Researcher: The target is a DUF488 family protein from the Terrabacteria group, and the site is mostly loops, with some strand and helix.

Target sequence: MHEITIGRIWDTSPSPLVFRVLVDRLWPRGIAKVRAPWDEWIKDAAPSTELRQWYGHNPERFPVFRDRYWQELTAREHQEPLNQLVRRAETQPLMLLTATKETEWSHLPILRDFLREIGHDHRN

Starting minibinder, 64 residues: MSIKALIEEIIELIKMTGNKAHGVIFIRRLRKYGKFKSKEEFIEFLERYLKELEEYLKKREEKQ

Backbone model:
């Protein structure tokens, strides 16, 4: 499993040797497809709409959000959205991207940790 | 350095990485970036690619 990093689409200029994936359910406003700074959009790995709306990026809710999102990821562990991310991270360094203002309170740290965990379990 | 020379050098450095995935994504991005708004933007893209490959390979050698 290669290195997995996280970043905000507006604030990062990752190395071209890093594969870039947007993991937001909604396409960021104001970005044309031909100018997107990512290589793939894997929206179905993002939190469910219901969970995202409940969370509302409220830091007081982050511990509960983390547990619930981890449960969503676990239920989808062997499905194509997560299989795509695992394949990308096994092939080359991966950067997960979000349009969210504060990446530390986003879903990305949780997704990164999840991918690292199942990547370790899939090594034989 | 010409565009052709930049691309040829990038390809040679990618081969030195030993990871075919770097080549696959470079070609994929070239197809997207063939629609650059300007030649200068395209040259900047290639120059950054070259710089990052050189730094990656140098850093890998220092770890050995």

How do they meet?

Modeller: The binder's second helix lies against target Phe19 and Asp39, and its third against target Pro16 and Leu17. All structures and outcomes here are computed, not measured. Each mutant is made from, and compared with, the incumbent, the best design so far.

Researcher: Should R28W be considered a gain-of-binding replacement?

Modeller: No, it loses much of its predicted binding. Arg28, in the binder's second helix, hydrogen-bonds to the backbone of target Asp39 and pairs with Glu40, despite the target's positive Arg88 nearby. With tryptophan the binder cannot be placed reliably, perhaps because the rigid, neutral ring cannot reproduce those polar links.

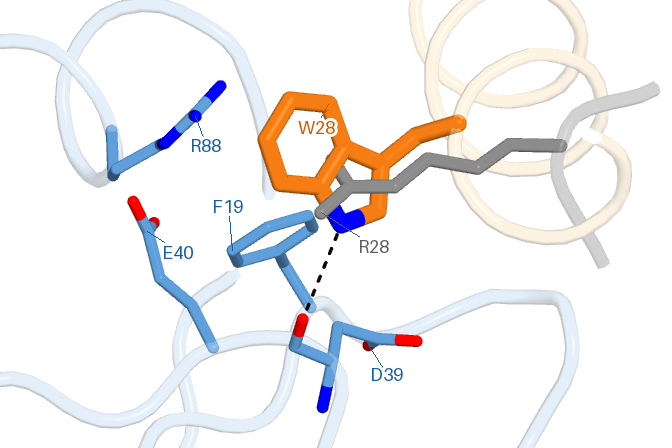
R28W beside target Phe19, Asp39, Glu40 and Arg88, with the old side chain gray, the new one orange and target residues blue. The close-ups each come from a single predicted structure, whose polar contacts are dashed; the discussion ignores those that don't recur across predictions.

Researcher: True or false: N19S weakens the binder.

Modeller: True, it is predicted to be far weaker. Binder Asn19 reaches from a loop to hydrogen-bond with the backbone of target Thr91. Serine leaves the binding arrangement uncertain; though polar, it may be too short for that bond.

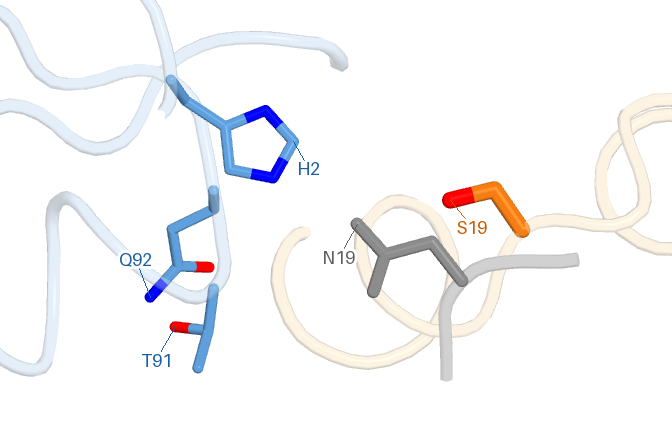
N19S near target His2, Thr91 and Gln92.

Researcher: Can you tell me whether N19L makes a weaker binder?

Modeller: Yes, far weaker in the prediction. Leucine's side chain cannot hydrogen-bond and only grazes target His2, Leu17 and Thr91, while binder Ala21 and Lys37 lose their packing. Together with serine, this suggests the position needs both asparagine's reach and its polarity.

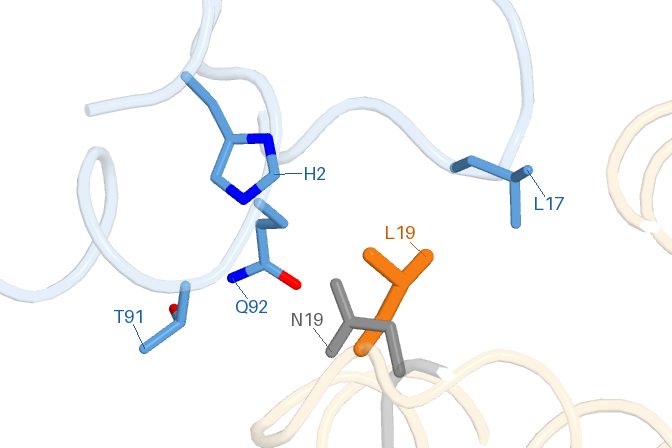
N19L near target His2, Leu17, Thr91 and Gln92.

Researcher: Does Y49T count as a gain in binding?

Modeller: No, predicted binding falls sharply. Tyr49, in the binder's third helix, rests against target Pro16, and aromatic faces suit proline rings. Small, branched threonine probably cannot cover that surface, and no dependable complex emerges.

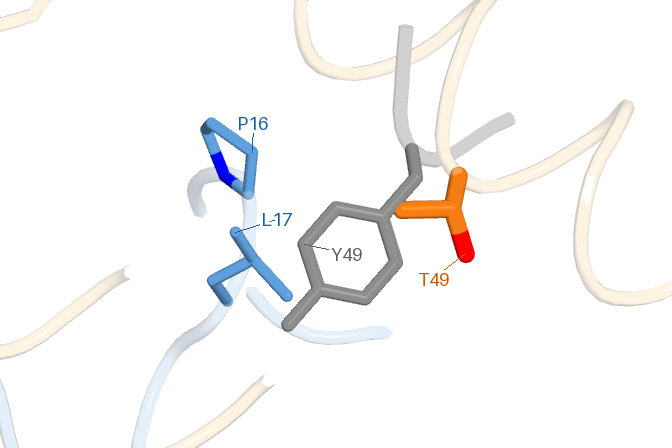
Y49T beside target Pro16 and Leu17.

Researcher: True or false: Y49L weakens binding.

Modeller: True, modelled binding is far weaker, with no trustworthy placement. Leucine is larger and more hydrophobic than threonine, so hydrophobicity alone seems insufficient against target Pro16.

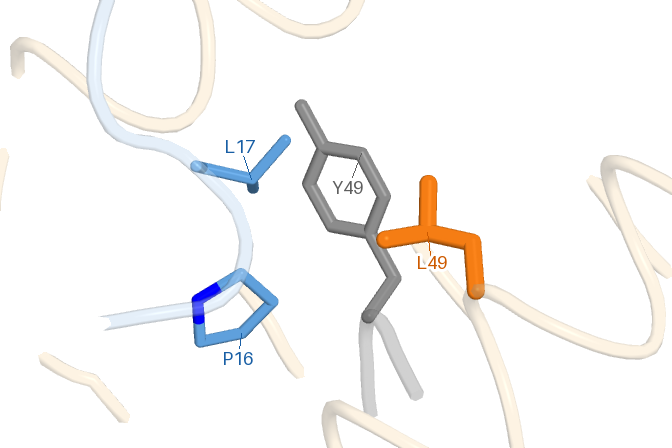
Y49L beside target Pro16 and Leu17.

Researcher: I wonder whether R29K makes the binder weaker.

Modeller: Yes, it is expected to be much weaker. Arg29, in the binder's second helix, forms a salt bridge with target Asp39 and hydrogen-bonds to the backbones of target Pro16 and Val18. Lysine keeps the charge, yet the binder's position becomes uncertain. Arginine's branched head probably matters because it can bridge several partners.

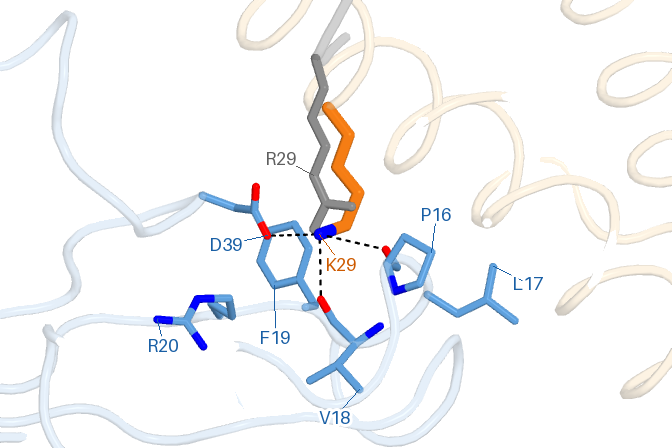
R29K among target Pro16, Val18, Arg20 and Asp39.

Researcher: Is Y49H a gain-of-binding mutant?

Modeller: No, the computed loss is large, again without a reliable complex. Histidine offers target Pro16 an aromatic ring, but a smaller, more polar one. All three replacements suggest a need for tyrosine's broad face, though its hydroxyl could also matter.

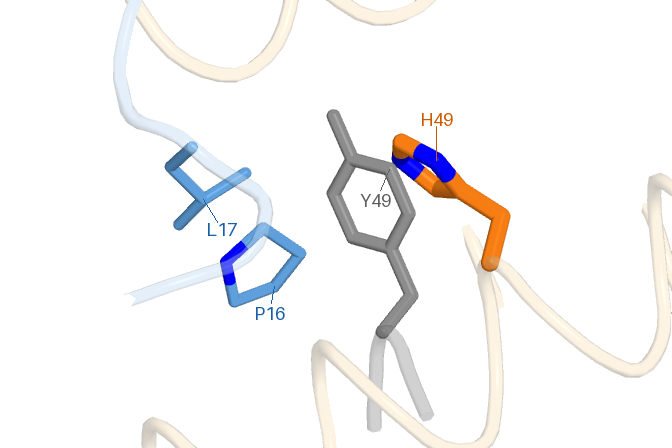
Y49H beside target Pro16 and Leu17.

Researcher: True or false: Y56H gives a weaker binder.

Modeller: False; predicted binding barely shifts. In the binder's third helix, histidine leans on target Leu17 as tyrosine does. Binder Arg48 loses its hydrogen bond to target Ser13, apparently at little cost. The starting design remains the incumbent.

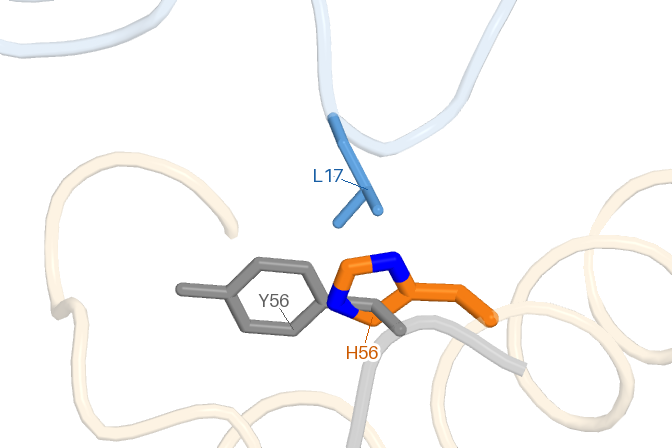
Y56H beside target Leu17.

Researcher: Can you say whether K32W weakens the binder?

Modeller: Yes, it is predicted to be weaker. Lys32, in the binder's second helix, only brushes target Ala36 and Trp38. Tryptophan sits against target Pro37 and hydrogen-bonds to the backbones of Arg35 and Ala36. However, binder Ala21 and His22 lose packing, and binder Arg28 switches its salt bridge from target Glu40 to Asp39. The bulky ring may gain local contacts at the expense of the wider fit.

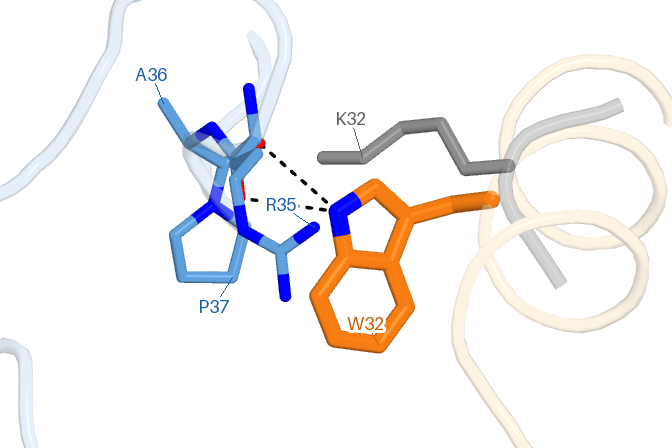
K32W near target Arg35, Ala36 and Pro37, with the old binder laid onto the new pose.

Researcher: Should E52N be considered a gain?

Modeller: No, it loses predicted binding. In the binder's third helix, both side chains touch target Pro16. Binder Phe36 and Tyr49 gain contacts, while binder Lys37 stops packing against target Arg35 and the bond to target Ser13 disappears. That mixed exchange does not clearly explain the loss.

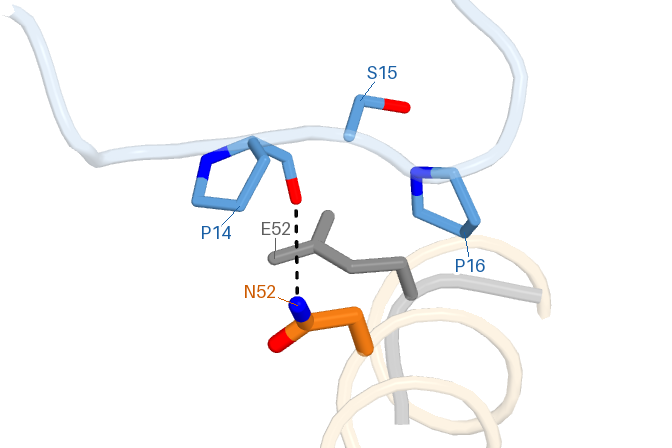
E52N near target Pro14, Ser15 and Pro16.

Researcher: True or false: K37Y weakens the binder.

Modeller: False, it is predicted to bind more strongly. Lys37, in a binder loop, lies against target Arg35, putting two positive charges together. Tyrosine keeps the packing and adds a hydrogen bond to that arginine's backbone. Neighbouring binder Phe36 gains contact with target Val34 and a backbone hydrogen bond to Arg35, although binder Arg28 loses its bridge to target Glu40. Less repulsion and the new bonds plausibly explain the gain. This mutant becomes the incumbent.

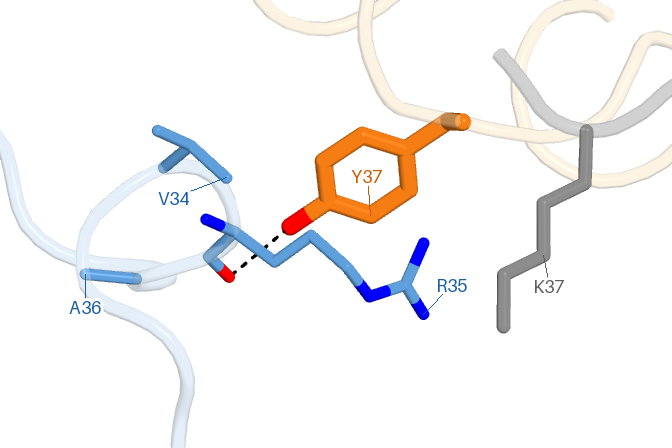
K37Y beside target Val34, Arg35 and Ala36.

Researcher: I wonder whether adding F36H makes it weaker.

Modeller: Not weaker; stronger, in fact, by prediction. At the end of the binder's second helix, histidine keeps phenylalanine's contact with target Val34 and backbone bond to Arg35. Farther away, binder Arg29 moves away from the target's positive Arg20, meets target Pro14 and trades its backbone partner Pro16 for Ser15. Binder Leu53 shifts from target Leu17 to Pro16. The benefit may come from this resettling, since the local contacts do not explain it. The incumbent now carries both replacements.

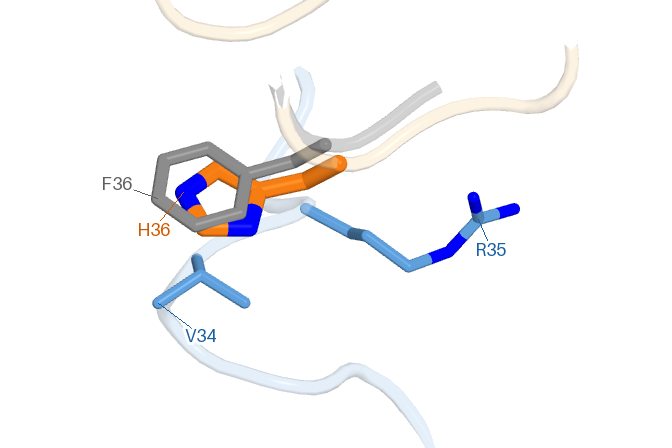
F36H beside target Val34 and Arg35.

Researcher: Is H22L a gain-of-binding replacement?

Modeller: No, modelled binding drops. His22, in the binder's second helix, contacts target Leu17, and leucine touches both it and target Gln92. However, binder Ala21 loses Gln92 and binder Arg29 loses target Pro14, though the bond to target Ser13 returns. Leucine may simply displace its neighbour.

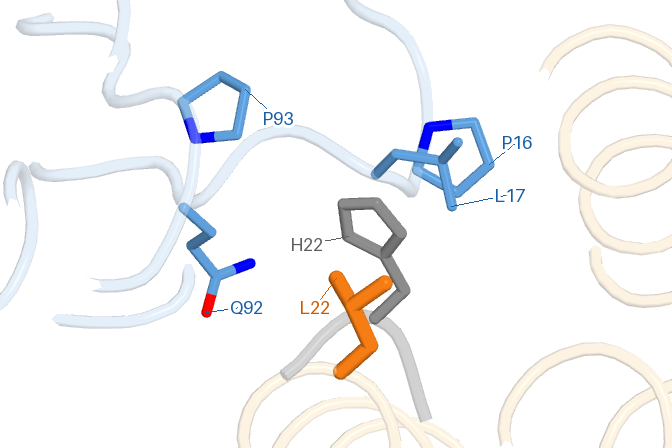
H22L near target Pro16, Leu17, Gln92 and Pro93.

Researcher: True or false: R31K weakens binding.

Modeller: False; computed binding hardly moves. Neither side chain steadily contacts the target from this position in the binder's second helix, and the charge is preserved. The replacement is not kept.

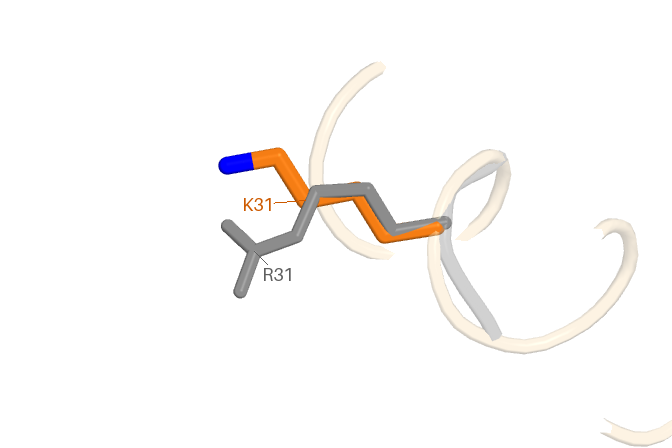
R31K, with no target residue close enough to draw.

Researcher: Can you tell me whether I27L makes a weaker binder?

Modeller: Not weaker, just about equivalent in the prediction. This exchanges similar hydrophobic residues in the binder's second helix, neither with a lasting target contact. The incumbent stays.

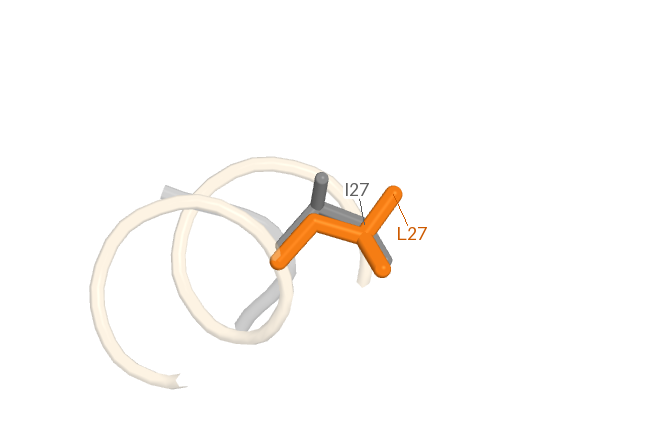
I27L, with no target residue close enough to draw.

Researcher: Should Y56H be considered a gain on this incumbent?

Modeller: No, the predicted effect is again neutral. Either ring lies against target Leu17, so the position seems to tolerate a smaller aromatic. Binder Tyr56 stays.

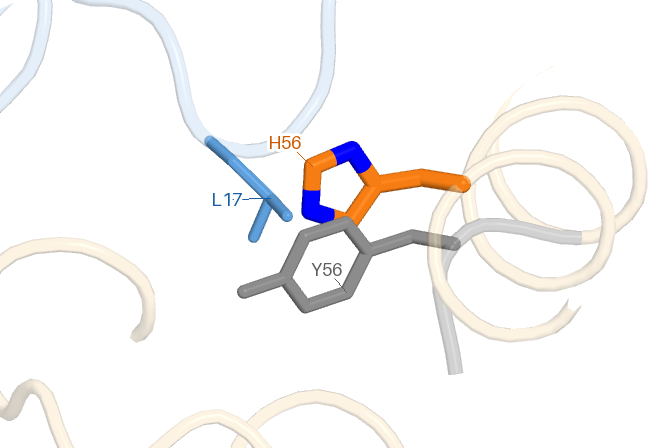
Y56H beside target Leu17.

Researcher: True or false: Y56V weakens the binder.

Modeller: True, it is expected to be weaker. Valine still touches target Leu17, but binder Ile25 loses target Gln92, and binder Arg29 gives up target Pro14 and Ser15, returning to Pro16 and the like-charged Arg20. Since histidine is tolerated, a flat ring may support the interface better than a short, branched side chain.

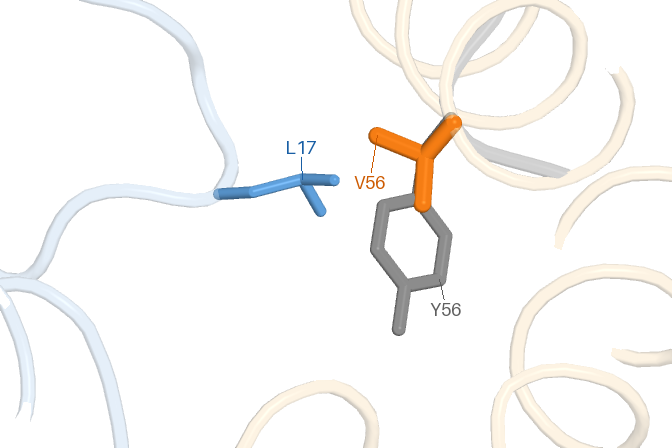
Y56V beside target Leu17, with the old binder laid onto the new pose.

Researcher: Which design is best overall?

Modeller: The one carrying K37Y and F36H, which is predicted to bind far better than the start, with a confidently modelled interface.

Final sequence: MSIKALIEEIIELIKMTGNKAHGVIFIRRLRKYGKHYSKEEFIEFLERYLKELEEYLKKREEKQ

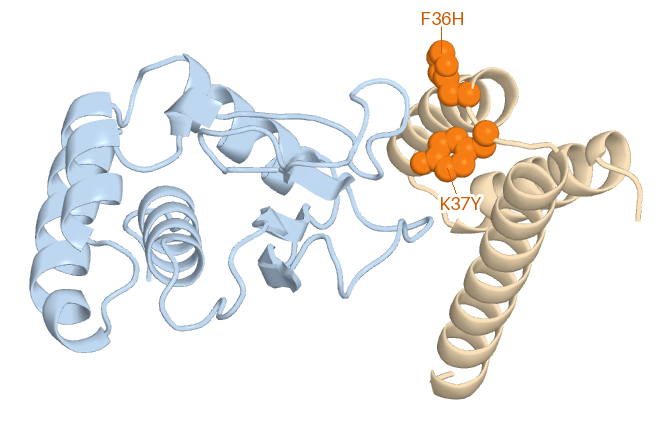
The final complex, with the target pale blue, the binder pale orange and the F36H and K37Y side chains as orange spheres.

Researcher: What does this target want from a binder?

Modeller: The predictions favor polar side chains that reach its exposed backbone: binder Asn19 for target Thr91, Arg28 for target Asp39, and Arg29 for target Ser15 and Val18, with a salt bridge to Asp39 as well. They favor rings along target Pro16 and Leu17: binder Tyr49, His22, and tyrosine or histidine at position 56. Beside target Val34 and Arg35, they prefer binder His36 and Tyr37.

They disfavor lysine next to target Arg35, lysine in place of binder Arg29, tryptophan at binder position 28 or 32, and asparagine for binder Glu52. Binder positions 27 and 31 tolerate conservative replacements. Elsewhere, any new contact has to be weighed against those it displaces.